The surface this nanobody covered in the modelled complex was a patchwork of helices and loops, with oily side chains lying beside charged and polar ones. It belonged to a resolvase from Ligilactobacillus equi. All structures and binding changes here were computed, not measured in the lab.

The target, possibly one domain of the full protein: MLKPKEVSQILDVSVKTLQRWDAKGILVAQRTGHNRRFYSQDQIDKFLQNNSERLEIVSLKGLTSRQQAIIKDLLTDFRKANQVTR

The starting nanobody: QVQLVESGGGSVQAGGSLRLSCAASGYTSSIKTMGWFRQAPGKEREGVAALFLREGITYYADSVKGRFTVSLDNAKNTVYLQMNSLKPEDTALYYCAADDDNVLGALSPKFYEYWGQGTQVTVSA

Predicted structure:
Amino acid sequence: MLKPKEVSQILDVSVKTLQRWDAKGILVAQRTGHNRRFYSQDQIDKFLQNNSERLEIVSLKGLTSRQQAIIKDLLTDFRKANQVTR
Amino acid sequence: QVQLVESGGGSVQAGGSLRLSCAASGYTSSIKTMGWFRQAPGKEREGVAALFLREGITYYADSVKGRFTVSLDNAKNTVYLQMNSLKPEDTALYYCAADDDNVLGALSPKFYEYWGQGTQVTVSA
Repeated sequence: MLKPKEVSQILDVSVKTLQRWDAKGILVAQRTGHNRRFYSQDQIDKFLQNNSERLEIVSLKGLTSRQQAIIKDLLTDFRKANQVTR
Repeated sequence: QVQLVESGGGSVQAGGSLRLSCAASGYTSSIKTMGWFRQAPGKEREGVAALFLREGITYYADSVKGRFTVSLDNAKNTVYLQMNSLKPEDTALYYCAADDDNVLGALSPKFYEYWGQGTQVTVSA
């Protein structure tokens, strides 16, 4: 079971956005006995597949955390290498 | 609250060009994503182009790639859509949209909270 903060990190959106999506029926959260939101991994996996496959553009935010970290490291290295004052 | 106002629509012959503008006002410092959408009569609203404002990353529908360009004027809080080599199938009501988060699907209208009223683009054969 995934808490809203965990889903926020996976989808790279704010918890406020998750609440809005739940209210609008875009990604409907499940509820505990204490009325707290949670999500299943399968639910999140299907949401990513359905929305990613319908898009003609792939965003960097759709990459895994490892993939994004690799890209950030490359950009840092290229920017340092391109500084005129080297 | 954010308000979006589109302008620049009109009629043009096939092969012509138009430049659409989307001016944002209100709490614009919170906006992270802006996009352009279009809807022809009897069809679903579809994504055309999008811009992640901080990153400068752009996205385009395959149907407009190489013909349309989205850009930002930070000083005016305005996003532009330059449309070149227009075709009759580009005829539609064009909407500007924005969101205060990075959207998961940049060309999917359901992820955008703020919308303009639209500007008509008509391309005659």

Residues are numbered sequentially along each chain, not by an antibody scheme. Each mutant was made from the best design so far, called the parent, and the replacements fell in the binder's CDR2 and CDR3 loops.

## Mutant 1: D101L

D101L exchanged an acid in CDR3 for a hydrophobic side chain. The starting nanobody could not be placed reliably on the target, so none of its residues had known partners. Under D101L, predicted binding was worse. The mutant's placement was also uncertain, leaving no contacts to explain the loss.

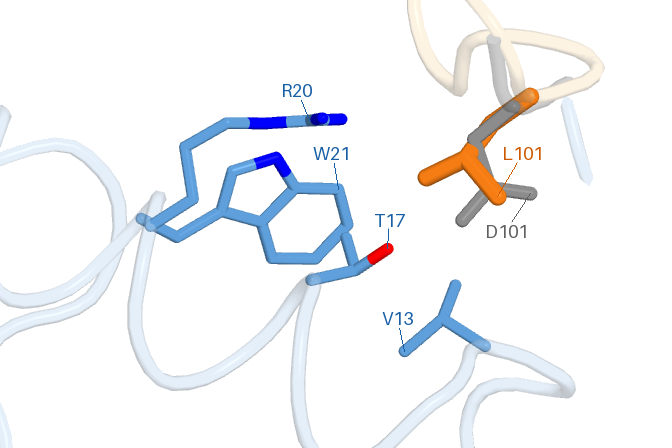
D101L near target V13, T17, R20 and W21, with the parent laid onto the mutant's pose and the old side chain gray, the new one orange and target residues blue. Each close-up shows one of several predicted models, with close polar atoms joined by dashes; the text goes by what most predictions agree on, which may be fewer bonds.

## Mutant 2: Y59F

Y59F removed the hydroxyl from a CDR2 tyrosine. It was expected to leave the complex about as stable as before. No dependable pose emerged, and the parent stayed.

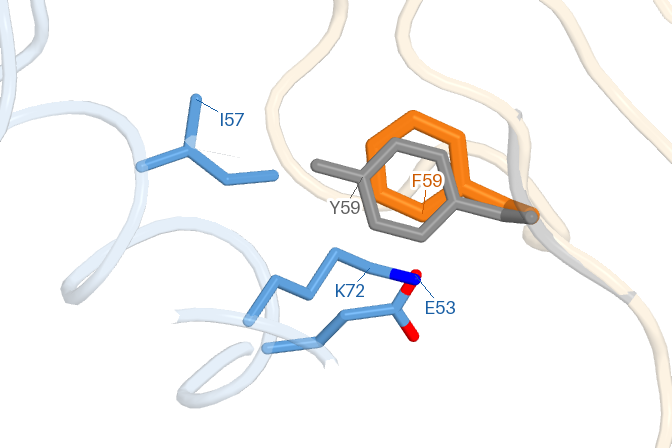
Y59F near target E53, I57 and K72, with the parent laid onto the mutant's pose.

## Mutant 3: E55V

E55V traded a CDR2 acid for a small, branched hydrophobe. Against the target, this mutant was predicted to perform on par with the parent. Its position remained unresolved, and the replacement was not kept.

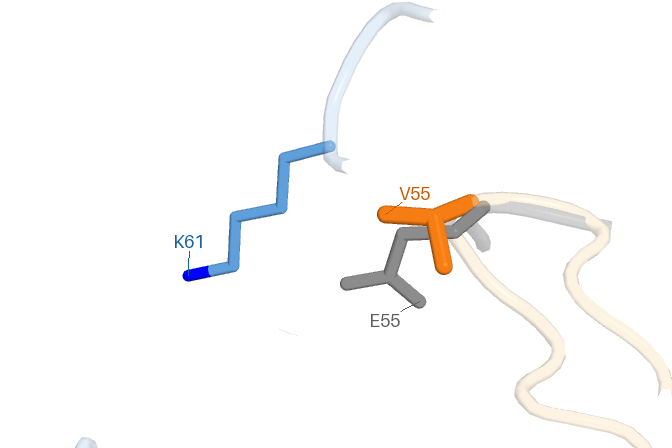
E55V near target K61, with the parent laid onto the mutant's pose.

## Mutant 4: E55Y/D101N/L104M/F111Y

These replacements removed an acid from each loop and altered two CDR3 hydrophobes. When they were introduced into the parent, computed binding declined. Without a trustworthy pose, the cause was unclear.

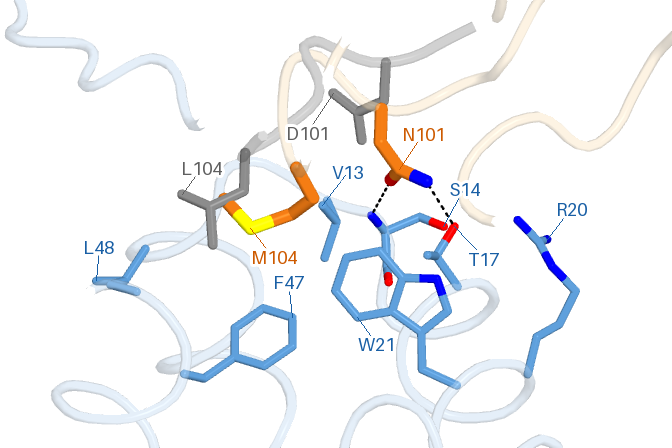
L104M and D101N among target residues including S14, T17, W21 and F47.

## Mutant 5: D99T/L104V/K110S/F111E

Here CDR3 lost two charged side chains, a leucine shrank and an aromatic ring gave way to an acid. Relative to the parent, the set seemed to disfavor complex formation in the prediction. No reliable contacts showed why.

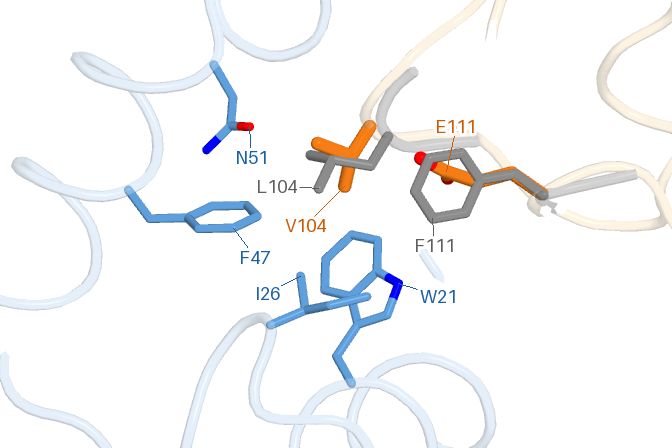
L104V and F111E near target W21, I26, F47 and N51, with the parent laid onto the mutant's pose.

## Mutant 6: E55D/D101K/F111L/E113T

This set shortened a CDR2 acid, made CDR3 more positive and swapped its phenylalanine for leucine. With it, the binder was predicted to hold the target less firmly, again without a settled pose to interpret.

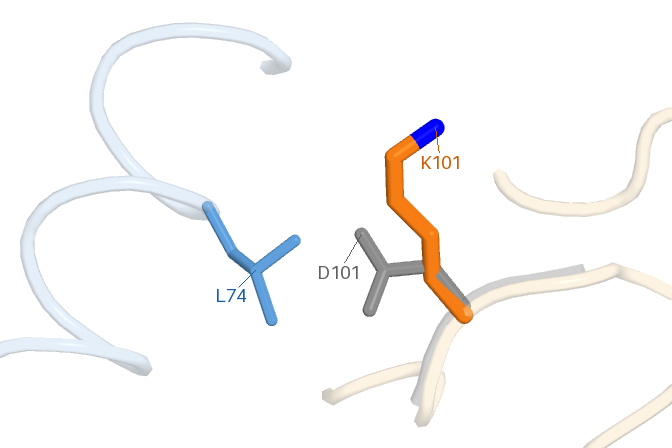
D101K near target L74, with the parent laid onto the mutant's pose.

## Mutant 7: D100V/L107I/K110R/F111L

An acid became valine, alongside three milder CDR3 swaps. Under these replacements, modelled binding was worse. The contacts were still unknown, and the starting nanobody remained the parent.

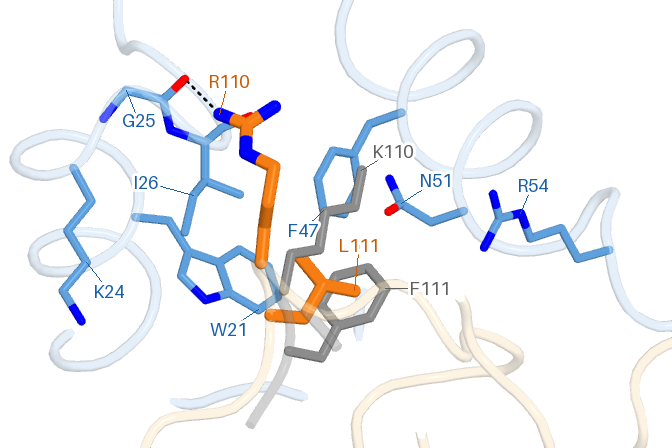
F111L and K110R among target residues including W21, I26, F47 and N51.

## Mutant 8: N102K/V103A/A106S/E113Y

At CDR3 positions with no established partners, this set added a lysine, trimmed a valine, introduced a serine and turned an acid into tyrosine. It was expected to strengthen the complex greatly, and the mutant became the parent.

The binder now had a defined pose. Its S106 hydrogen-bonded to target E53 through both backbone and side chain, while its Y113 lay against target R20 and K24. Binder K102 only grazed target D12 and V13, and A103 had no consistent partner. The serine and tyrosine therefore looked like the main contributors, though this mutant could not separate the four.

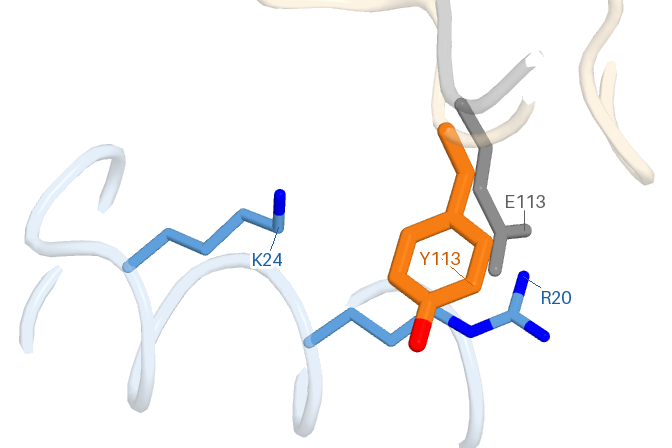
E113Y beside target R20 and K24.

## Mutant 9: L104G/S106L/K110M/Y113R

In the new parent, L104 nestled against target F47, L48, N51 and S52, while K110 rested on target I26 and hydrogen-bonded to N51. Both were replaced, along with the newly acquired S106 and Y113. Against the target, the mutant was predicted to perform far worse than the parent. Its pose became uncertain, plausibly because packing and hydrogen-bonding groups disappeared together.

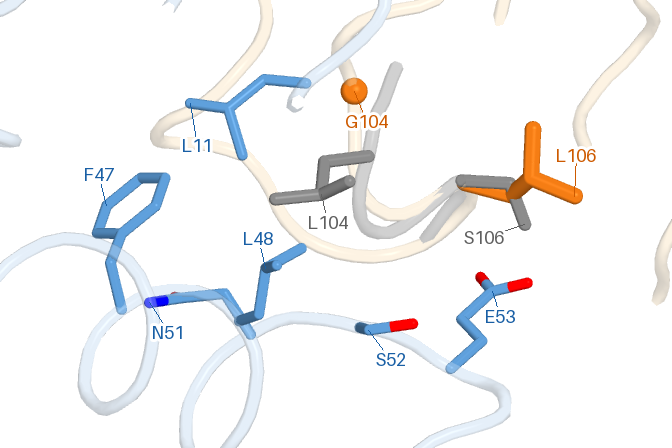
L104G and S106L laid onto the parent's pose, near target F47, L48, N51 and E53.

## Mutant 10: L104S/G105S/S106K/Y114D

Besides binder L104 and S106, this set changed G105, which brushed target N51 and E53, and Y114, which hydrogen-bonded to target R20. When it was introduced, computed binding declined steeply. No placement was convincing. Losing the leucine's packing and the serine and tyrosine hydrogen bonds could each have contributed.

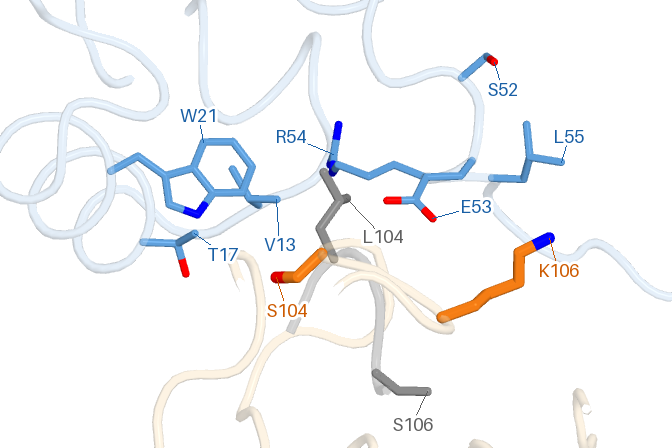
L104S and S106K among target residues including W21, E53, R54 and L55.

## Mutant 11: K102H/G105Y/K110L/Y114E

Binder K102 and G105 had touched the target only lightly, whereas K110 and Y114 hydrogen-bonded to target N51 and R20, respectively. Relative to the parent, replacing all four seemed to strongly disfavor the modelled complex. The binder could no longer be positioned reliably, perhaps partly for want of those bonds.

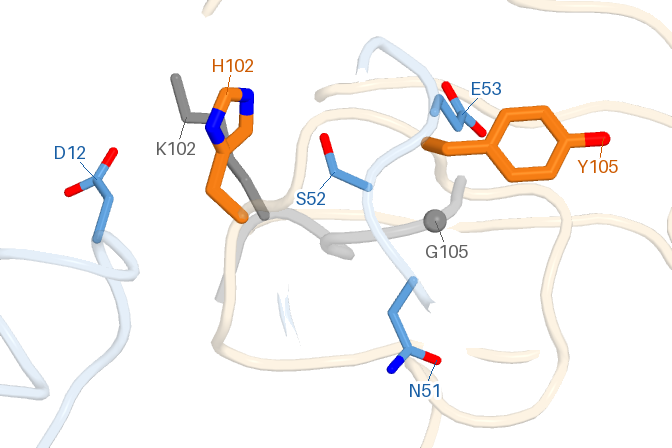
K102H and G105Y laid onto the parent's pose, near target D12, N51, S52 and E53.

## Mutant 12: G105S/S106G/S108D/K110S

Binder S108 had no regular partner, but G105, S106 and K110 together reached target I26, N51 and E53. With these four replaced, the binder was predicted to hold the target much less firmly. Its pose was unresolved, possibly because the side chains bonding to target N51 and E53 were both gone.

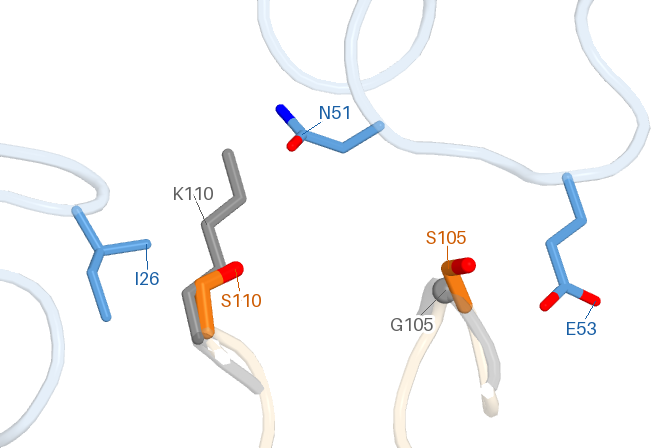
K110S and G105S laid onto the parent's pose, near target I26, N51 and E53.

## Mutant 13: E55G/K102L/S106A/Y113D

Binder E55 and K102 had little or no contact, while S106 bonded to target E53 and Y113 leaned on target R20 and K24. Under the four replacements, predicted binding was far worse. No clear pose survived. The missing serine hydroxyl and tyrosine ring were the likeliest causes, though neither was isolated here.

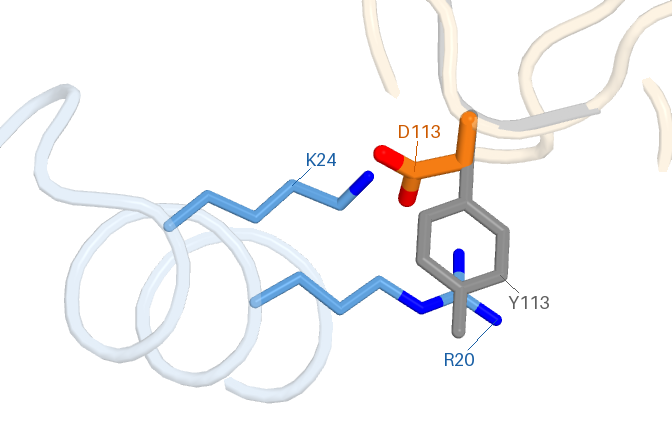
Y113D laid onto the parent's pose, near target R20 and K24.

## Mutant 14: L104T

L104T put a smaller, more polar residue in place of the leucine that sat against target F47, L48, N51 and S52. It was expected to weaken the complex.

The pose shifted, and the threonine merely skimmed target R54. Binder S106 lost its bonds to target E53, and binder Y113 lost touch with target K24. This suggested that leucine anchored the loop in a hydrophobic patch, keeping other contacts aligned.

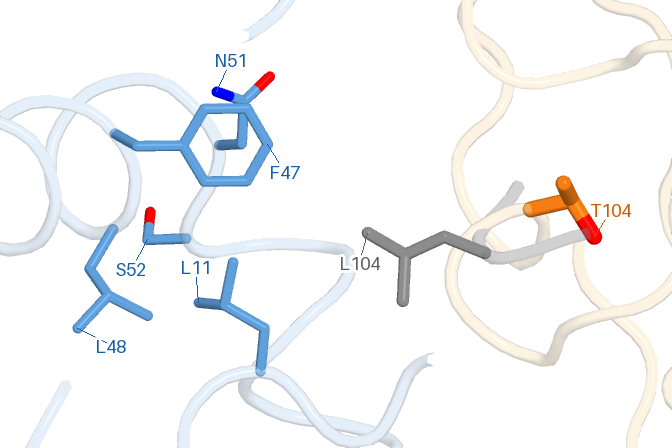
L104T with target L11, F47, L48, N51 and S52.

## Mutant 15: Y113L

Y113L replaced the ring lying on target R20 and K24 with a branched hydrophobe. Against the target, the mutant performed worse than the parent in the prediction.

Leucine kept the contact with target R20 but not K24. Elsewhere, binder D99 gained a salt bridge to target R20, and binder K102 and F111 settled against target D12 and I26, respectively, without making up the loss. A broad ring probably spanned the two long basic side chains better.

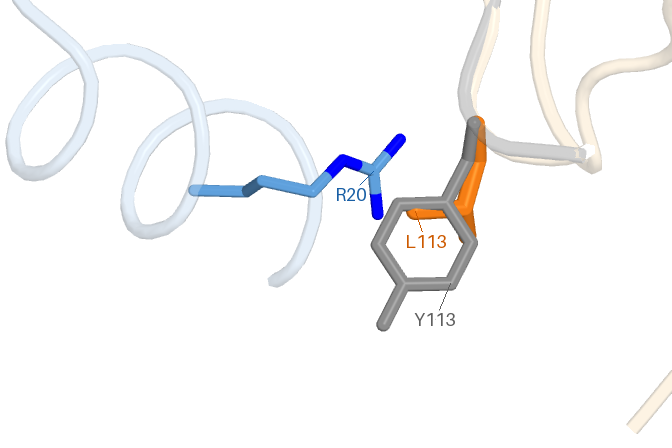
Y113L near target R20, with the parent laid onto the mutant's pose.

## Mutant 16: Y113D

Y113D alone put a short acid where tyrosine had met target R20 and K24. When it was introduced into the parent, predicted binding fell sharply. The pose became unreliable. Although an acid might seem a natural partner for two basic residues, this site apparently valued reach and packing surface over opposite charge.

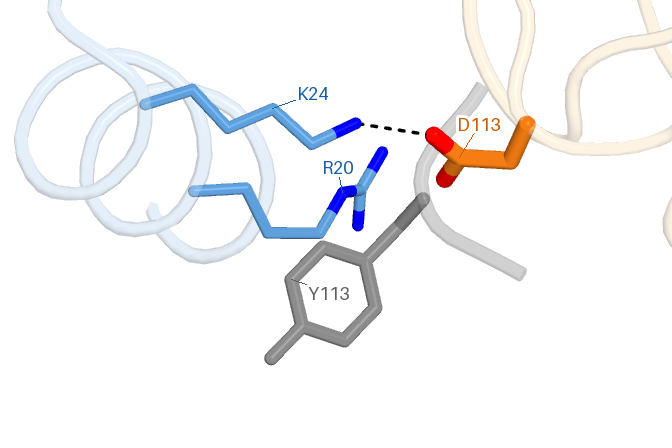
Y113D with target R20 and K24.

## Mutant 17: K110L

K110L removed the lysine that lay along target I26 and hydrogen-bonded to N51. Relative to the parent, it seemed to disfavor formation of the computed complex. Leucine made only glancing contact with target I26 and had no side-chain donor for N51. Lysine likely did two jobs, packing with its carbon chain and bonding with its tip.

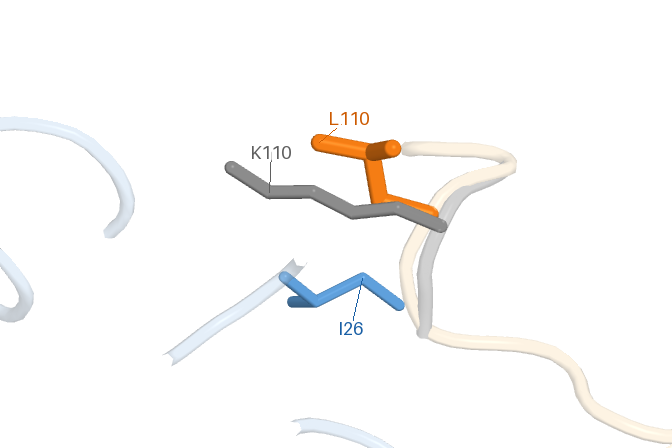
K110L near target I26, with the parent laid onto the mutant's pose.

## Mutant 18: G105K

G105K added a long side chain where glycine had brushed target N51 and E53. With it, the binder was predicted to hold the target more firmly, and this mutant became the parent.

Binder K105 pressed against target N51, and their backbones formed a hydrogen bond. Binder Y59 also came to rest on target E53, while binder K102 gained packing and a backbone hydrogen bond with target R54. The new lysine made no salt bridge, so the benefit may have come from a better-seated loop more than from charge.

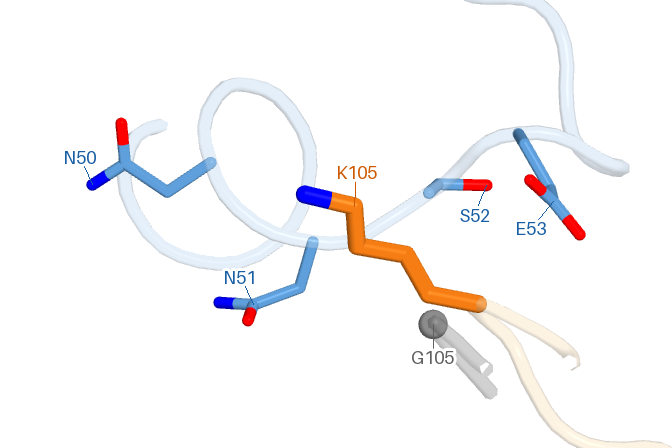
G105K beside target N50, N51, S52 and E53.

## Mutant 19: K102N/A103P/K105N/Y113E

In this parent, the backbones of K102 and A103 bonded to target R54, K105 engaged target N51, and Y113 covered target R20 and K24. Under replacement of all four, modelled binding was far worse. No firm pose remained. The acid at binder position 113 echoed Y113D, and proline may have distorted the loop, but their effects could not be separated.

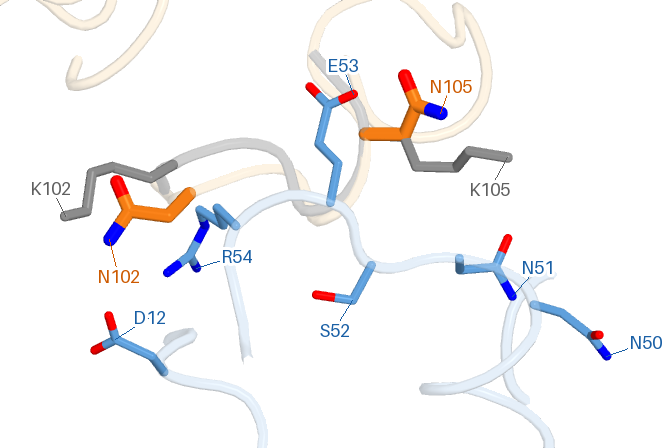
K102N and K105N laid onto the parent's pose, near target D12, N51, E53 and R54.

## What the predictions favored

The best design was mutant 18, carrying N102K/V103A/G105K/A106S/E113Y. It was predicted to bind far better than the start, with moderate confidence in its interface.

Its sequence: QVQLVESGGGSVQAGGSLRLSCAASGYTSSIKTMGWFRQAPGKEREGVAALFLREGITYYADSVKGRFTVSLDNAKNTVYLQMNSLKPEDTALYYCAADDDKALKSLSPKFYYYWGQGTQVTVSA

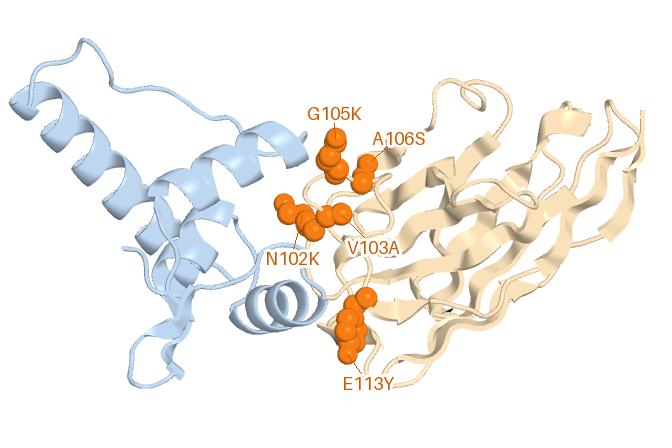
The final complex, with the target pale blue, the binder pale orange and side chains that differ from the start as orange spheres.

CDR3 carried most of the modelled interface, and single replacements gave the clearest guidance. The predictions favored a sizeable hydrophobe at binder position 104, which finally sat against target W21, F47 and L55, and an aromatic ring at 113, across target R20 and K24. They also preferred lysine over glycine at 105 and over leucine at 110, both engaging target N51.

Other preferences rested on contacts and combined replacements. A small hydroxyl side chain at binder 106 suited target E53. Binder D100 formed a salt bridge and Y114 a hydrogen bond with target R20, binder D101 bonded to target S14 and T17, and binder F111 joined the aromatic patch at target W21 and F47. From CDR2, the rings of F52 and Y59 met target R54 and E53. The binder backbone at 102 and 103 also held target R54, despite the nearby like charge of K102.

The predictions argued against a small polar residue at binder 104, leucine at 110 or 113, and especially a short acid at 113. They also disfavored replacing several contacting CDR3 residues at once, which cost the binder its defined pose every time it was tried.